Designing a minibinder against a Paenibacillus RNA 2',3'-cyclic phosphodiesterase

Target sequence: MAENIRIFTAITIPENITGQIVSHLPDWRTQLPFQRWVDPRDLHVTLHFIGDMPISSIPVIQAAMQETASRIRAFPLELSKLGSFGRVERPSVLWLGLKELPDELLKLHQLLGEFLHSAINYTPETRPYRPHVTLARKYNADEPCKTDQLQKLSSSFLQHQTAFDASGITLYQTRLGERPMYEPLAVISFDK

Starting binder, 64 residues: MANHISAEEIREQVEEVRRSAERRGRRLTREELEDIAQDIALEYYVAKGEGVEEAEAVLDEANN

Backbone model:
């Protein structure tokens, strides 16, 4: 029996940075009434959503990740401001952005897409890549979400360490309906 | 092509999650099923950036 799993590739956020995010969550939850907050163990920067694949494809996906990682050295990333996607007044998603997309991130994204295409006939997305860290979903309040409130909360967060090294690629399984929702299946490190 | 998902495909995937949870003795609420539908749609559209309006439109159709 061929069994499918739902998978994507991502950069994992180190504990010191997730700890900074966690320290702000009580204030953010109070001031930004989103109903569904991401478990801190699930925080990540997505590279490629692959979708449902047979479990038998995992070794060839890991090989594509290894090929990519051998061409990439660890590089700095820095979190940026809070933002939202969706309707301005009732956004679907709350996220943290990234400052300046480093060339290394864009190279990583492009190479991984190419190697996944070769390995499993993956079709990379043609829309612009907008890396971010999803924090919450489903805005749930009568009052509209206010942009100046996002700016104020961003300013407080950005006073702390928000930079970290991207050091590898993680293959995640999405376990819909579970918490935490994402299970790491493989971690492939970049060159030192 | 993994770049798009139809409302019917979302409904099918949500139903599979519901059945799998039922096999494990867990009955998902309507709200939990709608949240799962959102998670599915957003994986196809938001991880890639500019697809949130498409995700919202597909979810409206899938949840009706």
């Amino acid at each position: 029996m061929a069994e499918n799993i739902r998978i994507f590739t991502a950069i994992t956020i180190p504990e010191n940075i997730t700890g900074q995010i966690v320290s702000h969550l009580p204030d953010w939850r109070t001031q930004l009434p989103f109903q569904r907050w991401v478990d801190p163990r699930d925080l990540h920067v997505t590279l490629h959503f692959i979708g449902d694949m047979p479990i038998s494809s995992i070794p060839v996906i890991q090989a594509a990740m290894q090929e990519t990682a051998s061409r990439i050295r660890a590089f700095p990333l820095e979190l940026s401001k809070l933002g939202s996607f969706g309707r301005v007044e009732r956004p679907s998603v709350l996220w943290l952005g990234l400052k300046e997309l480093p060339d290394e991130l864009l190279k990583l994204h492009q190479l991984l897409g190419e190697f996944l295409h070769s390995a499993i006939n993956y079709t990379p997305e043609t829309r612009p890549y907008r890396p971010h860290v999803t924090l919450a979903r489903k805005y749930n309040a009568d009052e509209p979400c206010k942009t100046d409130q996002l700016q104020k909360l961003s300013s407080s967060f950005l006073q702390h360490q928000t930079a970290f090294d991207a050091s590898g690629i993680t293959l995640y399984q999405t376990r819909l309906g579970e918490r935490p929702m994402y299970e790491p299946l493989a971690v492939i490190s970049f060159d030192k | 092509m993994a770049n798009h998902i139809s409302a019917e495909e979302i409904r099918e995937q949500v139903e599979e999650v519901r059945r799998s949870a039922e096999r494990r003795g867990r009955r998902l609420t309507r709200e939990e099923l709608e949240d799962i539908a959102q998670d599915i749609a957003l994986e196809y559209y938001v991880a890639k950036g500019e697809g949130v309006e498409e995700a919202e439109a597909v979810l409206d159709e899938a949840n009706n």

The site on this phosphodiesterase mixes basic residues (R6, R36, R137, K138) with nonpolar ones (F49, F85, V93, L176), and includes a loop running through E125 to R130. The binder lays its second helix across this surface, with further contacts from its first and third helices and the loop after the second. All structures and binding outcomes here are computed, not measured. Each candidate carries a pair of edits to the best binder so far, the incumbent, and is compared with it.

The first candidate combines I36S and K48R. Binder I36, in the second helix, rests against target L176 and G177, while the loop residue K48 forms a salt bridge with target E125. In silico, the pair should lower affinity, so the starting design stays. S36 hardly reaches its former partners, and R48 lies against target F49 and E125 without the bridge. Lost nonpolar contact or lost charge pairing could be responsible.

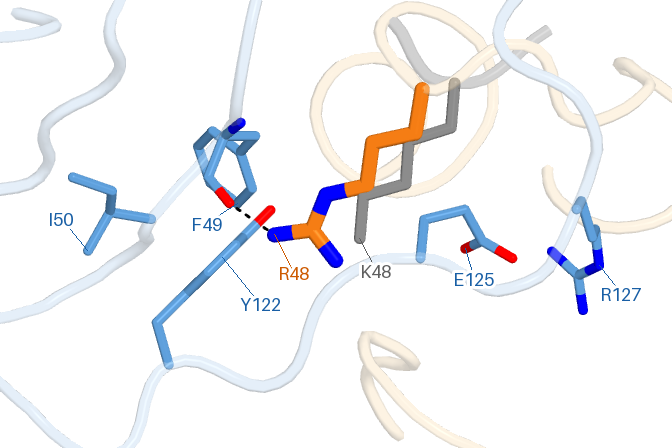
Binder edit K48R near target F49, E125 and R127, with the old side chain in gray, the new one in orange and target residues in blue. The close-ups each come from a single predicted structure, whose polar contacts are dashed; the text counts only contacts that most of the models share.

Next come D39P and E54R. Binder D39, in the second helix, pairs with target R36 and R137 and touches M181; E54, in the third, pairs with target R127. Once these edits are introduced, the binder is predicted to become far weaker. It cannot be placed reliably on the target. Proline may distort the helix, and both edits remove an acid that faces arginine.

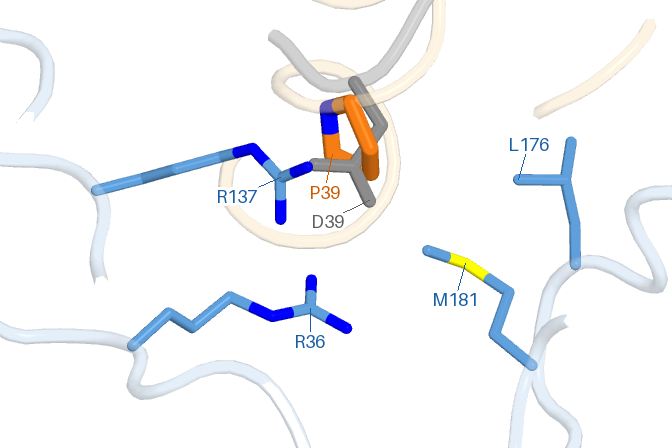
Binder edit D39P with target R36, R137, L176 and M181.

E43K and Y44M alter neighbors in the second helix. Binder E43 makes a salt bridge with target R6 and a hydrogen bond to T174, and both it and Y44 touch target F49. This variant should bind far less tightly than the incumbent. Its position on the target is uncertain, but a lysine facing target R6 plausibly turns attraction into repulsion.

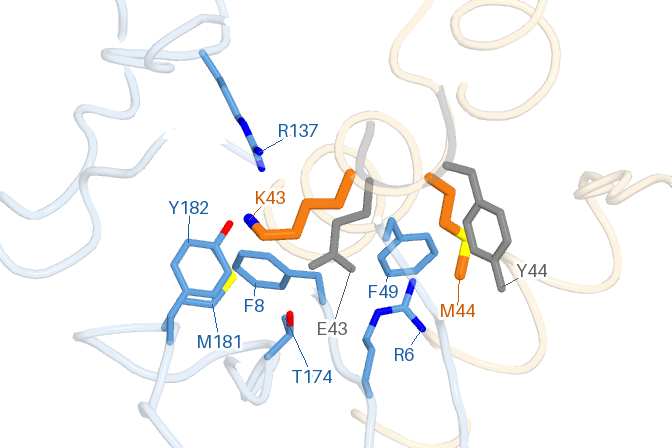
Binder edits E43K and Y44M, overlaid on the incumbent's pose, with target R6, F49 and T174.

E43A removes the same acid from target R6 and T174, while E56Q changes a third-helix residue that hydrogen bonds to target S92. The sequence containing both is expected to bind much more loosely. A43 keeps only the contact with target F49, Q56 just grazes target S92, and binder I40 loses touch with target R6. No positive charge is added, so losing the polar contacts may be costly in itself.

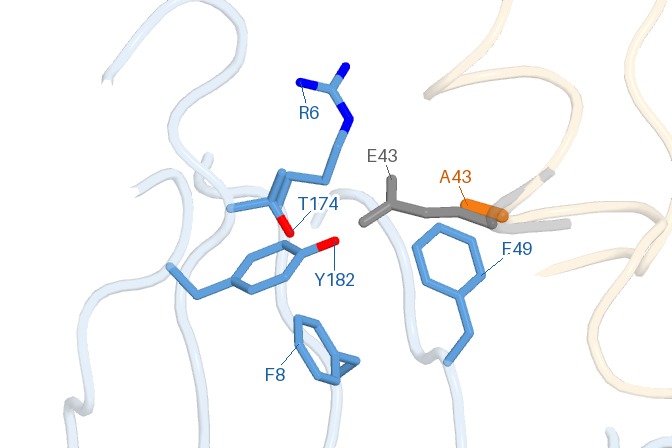
Binder edit E43A among target R6, F8, F49 and T174.

Now E43K is paired with E50L. Binder E43 faces target R6, and the loop residue E50 lies on target P128 and pairs with R130. In silico, these edits should lower affinity sharply. K43 sits against target F8 and F49 and hydrogen bonds to H44 and T46, while L50 makes almost no contact. Binder Q38 and K48 gain contacts, and I40 again leaves target R6. The new interactions apparently cannot repay the lost salt bridges.

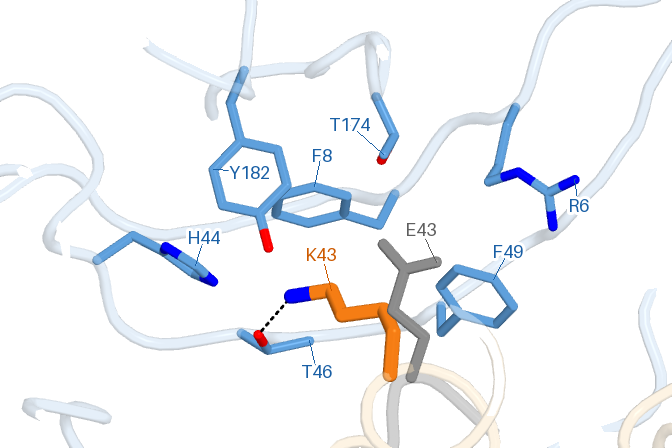
Binder edit E43K with target R6, F8, H44, T46 and F49.

Consider R24Y with Y44W. Binder R24, in the first helix, pairs with target E178, and Y44 leans on target F49. With these edits in place, the modelled binder becomes much weaker. No dependable bound arrangement emerges, so contacts cannot tell us whether the missing charge or the larger ring matters more.

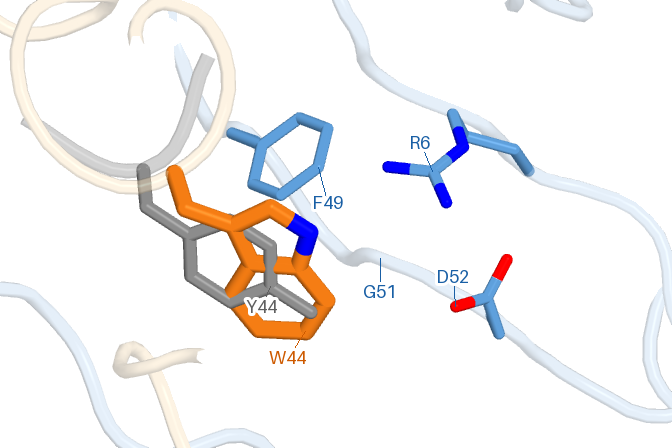
Binder edit Y44W beside target R6, F49, G51 and D52.

Another candidate joins N3S to K48R. Binder N3, in the N-terminal loop, only brushes target T123 to E125 and R127, while K48 pairs with target E125. The variant should bind about as well as the incumbent, which is retained. S3 remains peripheral, and R48 touches target E125 without a salt bridge. That bridge therefore looks dispensable, which casts suspicion on I36S in the first candidate.

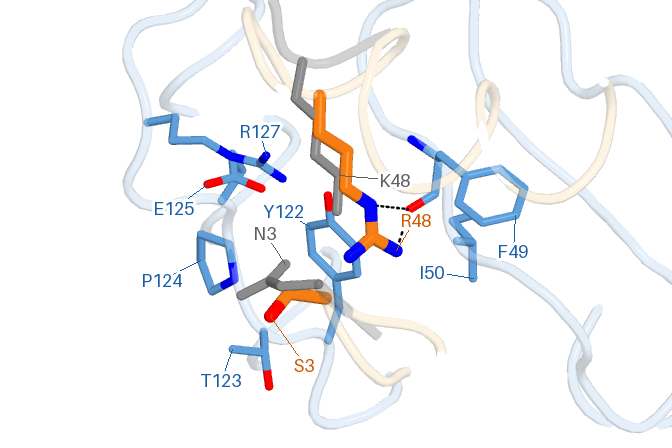
Binder edits K48R and N3S near target F49, T123, E125 and R127.

N3Q and E50G change that same peripheral asparagine and the glutamate paired with target R130. This sequence is predicted to bind with roughly unchanged tightness and is not adopted. Both new residues scarcely meet the target, and binder E43 loses its close packing with target R6 while keeping the salt bridge. The bridge to target R130 seems to contribute little, suggesting that E43K was the greater problem when paired with E50L.

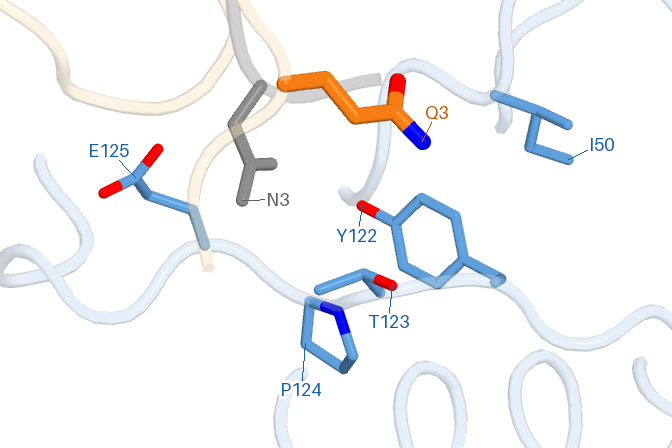
Binder edit N3Q beside target Y122, T123, P124 and E125.

N3R and E43Y put a charge at the lightly engaged binder position 3 and a ring in place of the acid held by target R6 and T174. In silico, they should greatly reduce affinity. The complex is too uncertain to read contacts from. Tyrosine can hydrogen bond, but probably cannot stand in for a carboxylate next to arginine.

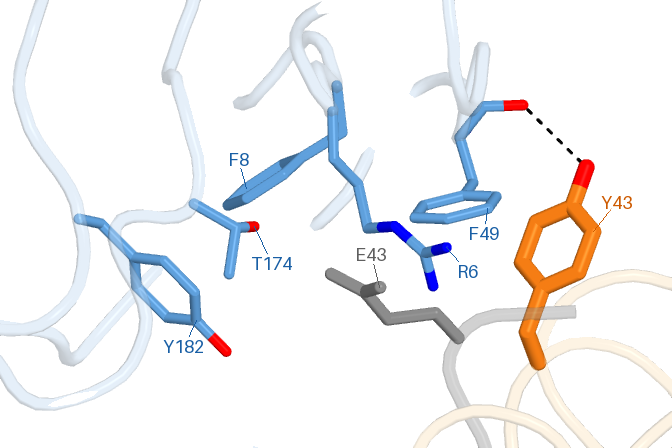
Binder edit E43Y with target R6, F8, F49, T174 and Y182.

Take R26F with L42R. Binder R26, in a loop, skims target G177, and L42, in the second helix, nestles against target V93 and R137. Once both are introduced, the binder is expected to become far weaker. It finds no convincing placement. One reasonable inference is that R42 spoils a nonpolar contact and brings positive charge up to target R137, although R26F may contribute.

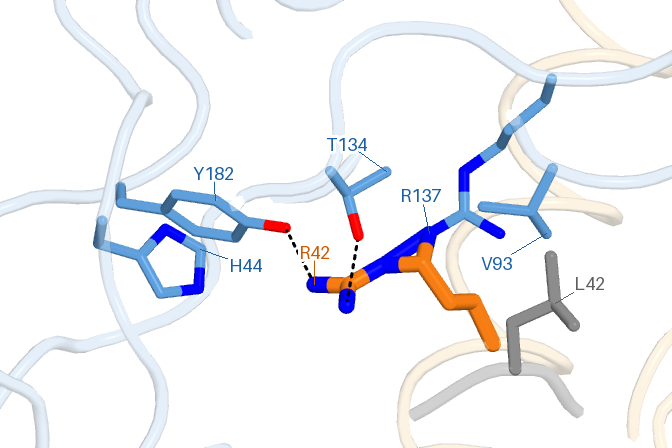
Binder edit L42R near target H44, V93 and R137.

I36M and E43R replace the binder's isoleucine on target L176 and G177 and its glutamate at target R6. The variant should bind much less tightly than the incumbent. Its docking is unresolved, but charge reversal opposite target R6 is again a likely cause.

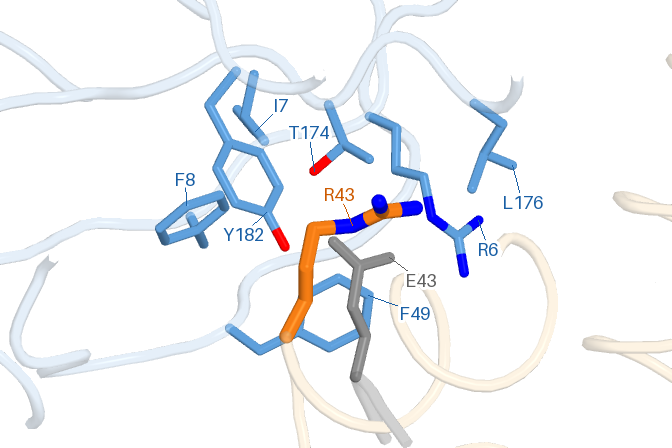
Binder edit E43R, overlaid on the incumbent's pose, with target R6, F8, F49 and T174.

E31S accompanies E43F. Binder E31, early in the second helix, hydrogen bonds to target Q35 and pairs with K138; E43 engages target R6, F49 and T174. The sequence with these edits is computed to bind far more loosely. S31 barely reaches target Q35, F43 retains only target F49, and binder I40 parts from target R6. As with alanine, nonpolar contact at position 43 seems a poor substitute for the acid, though losing E31 may add to the cost.

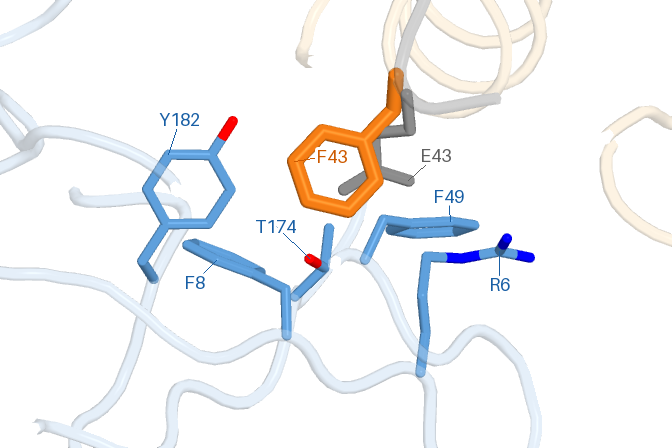
Binder edit E43F among target R6, F8, F49 and T174.

L28Y and E50G both fall in binder loops. L28 has no consistent contact with the target, whereas E50 meets target P128 and R130. In silico, the pair should raise affinity, and this candidate becomes the incumbent, carrying both edits forward. Y28 lies against target G177 and hydrogen bonds to its backbone, which glycine leaves accessible. G50 gives up the salt bridge, and binder E43 again packs less closely on target R6. Since E50G made little difference alongside N3Q, tyrosine is the likelier source of the gain, although it is not tested alone.

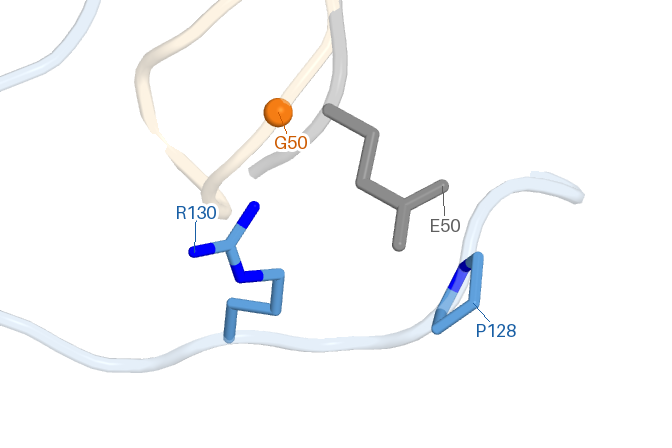
Binder edit E50G beside target P128 and R130.

On this background come D39E and I40L. Binder D39 bridges target R36 and R137, and I40 touches target L176. Once these edits are made, the binder is predicted to become much weaker, so they are dropped. No trustworthy pose is available to explain why. Charge and hydrophobicity are both preserved, which suggests that side-chain length or shape matters in this stretch of helix.

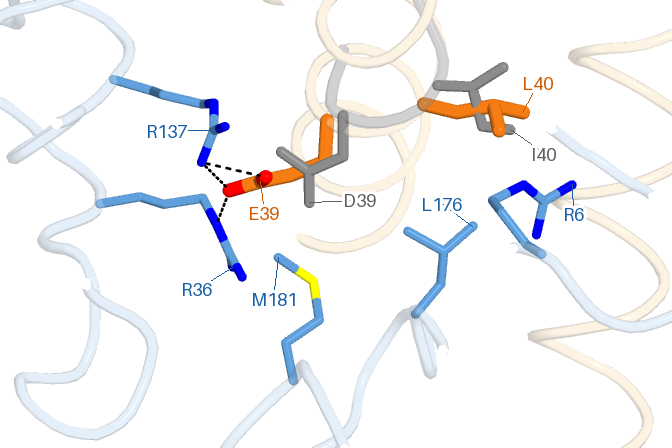
Binder edits D39E and I40L with target R6, R36, R137 and L176.

I36Q and D39S place neutral polar side chains where the binder meets target L176 and G177 and target R36 and R137, respectively. This variant should bind far less tightly than the incumbent. Its bound geometry is also uncertain. Removing a nonpolar contact together with the aspartate's charge plausibly leaves the helix poorly anchored.

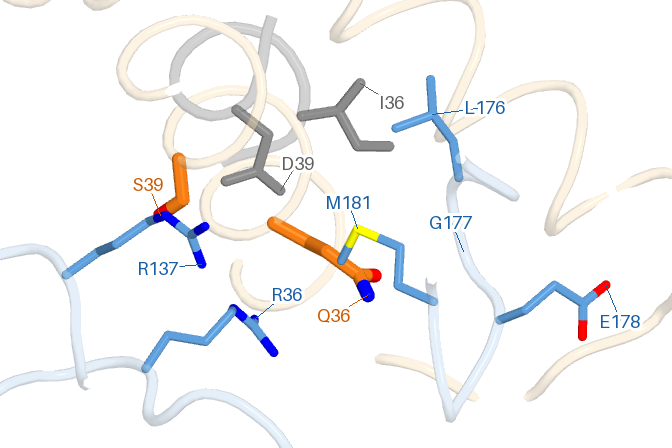
Binder edits D39S and I36Q with target R36, R137, L176 and G177.

Now consider D35W and G51Y. Binder D35, in the second helix, pairs with target R36 and K138, and the loop residue G51 hardly touches target R127. The sequence containing them is expected to bind about as tightly as before, and the incumbent stays. W35 lies on target R36 and hydrogen bonds to Q35, while Y51 meets target E125, R127 and the backbone of P128. However, the salt bridges of D35 disappear, as do the contacts of binder E31 with target K138 and binder L42 with target V93. Gains and losses may simply cancel.

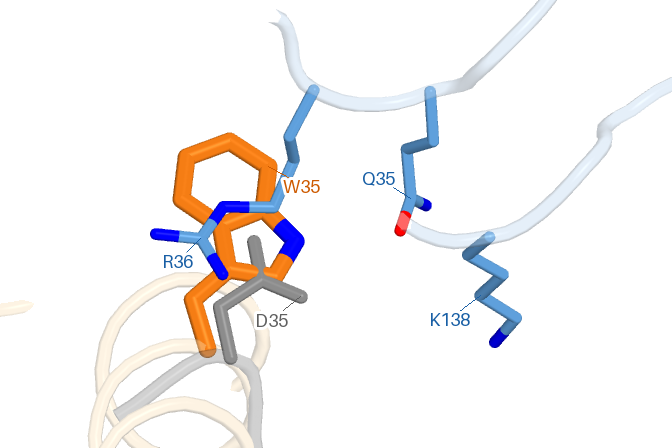
Binder edit D35W with target Q35, R36 and K138.

E22R is tried with K48Q. Binder E22, in the first helix, has no lasting target contact, and K48 in this incumbent touches target E125 without a salt bridge. In silico, these edits should raise affinity, and both are kept. R22 still has no regular partner. Q48 fits against target L47, E125 and Y129, hydrogen bonds to H109, and makes a backbone-to-backbone hydrogen bond with R130. Binder N3 now engages target E125 and R127, and binder Y45 also meets R127. A neutral amide may let the loop settle more closely than lysine or arginine does, though an indirect effect of E22R cannot be excluded.

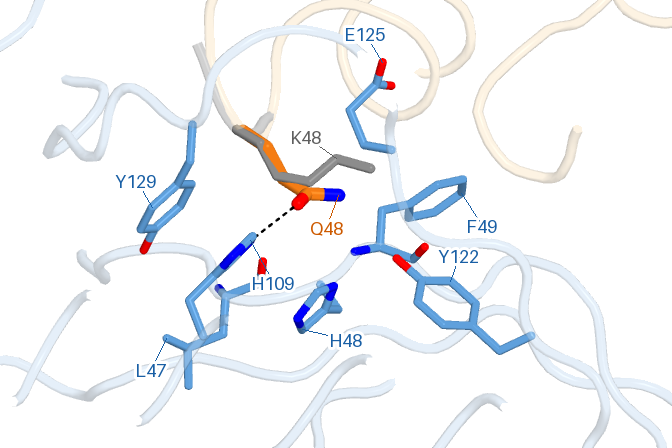
Binder edit K48Q among target L47, H109, E125 and Y129.

That candidate is the best overall. It carries E22R, L28Y, K48Q and E50G, has a confidently modelled interface, and is predicted to bind far better than the starting design.

Final binder: MANHISAEEIREQVEEVRRSARRRGRRYTREELEDIAQDIALEYYVAQGGGVEEAEAVLDEANN

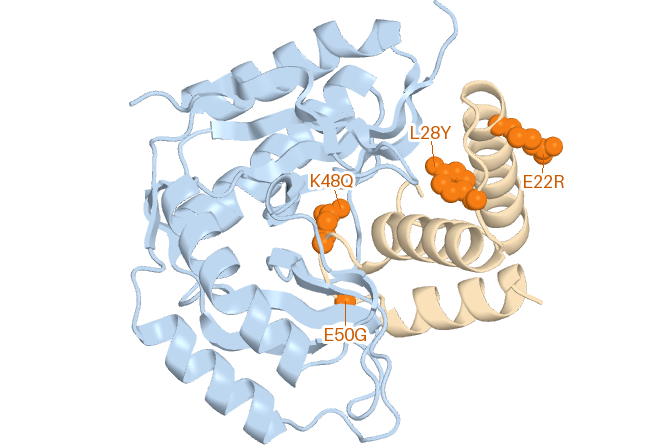
The whole final complex, with the target in pale blue, the binder in pale orange and side chains that differ from the start as orange spheres.

The predictions favor a binder whose second helix presents acids to the target's arginines: aspartate at 39 for target R36 and R137, and glutamate at 43 for target R6 and T174. Every candidate that changes either is predicted to be far weaker, although each also carries another edit. Around these acids, the predictions favor keeping binder I36 and I40 on target L176, L42 on target V93 and R137, and Y44 on target F49, with binder R24 opposite target E178.

The predicted gains appear to come from the binder's loops, with tyrosine at 28 reaching the backbone of target G177 and glutamine at 48 reaching target H109 and Y129. Binder positions 3, 35, 50 and 51 look more forgiving, at least in some combinations. What the predictions disfavor is positive charge at 42 or 43, loss of either central acid, polar replacements at 36, and even conservative reshaping of 39 and 40 together.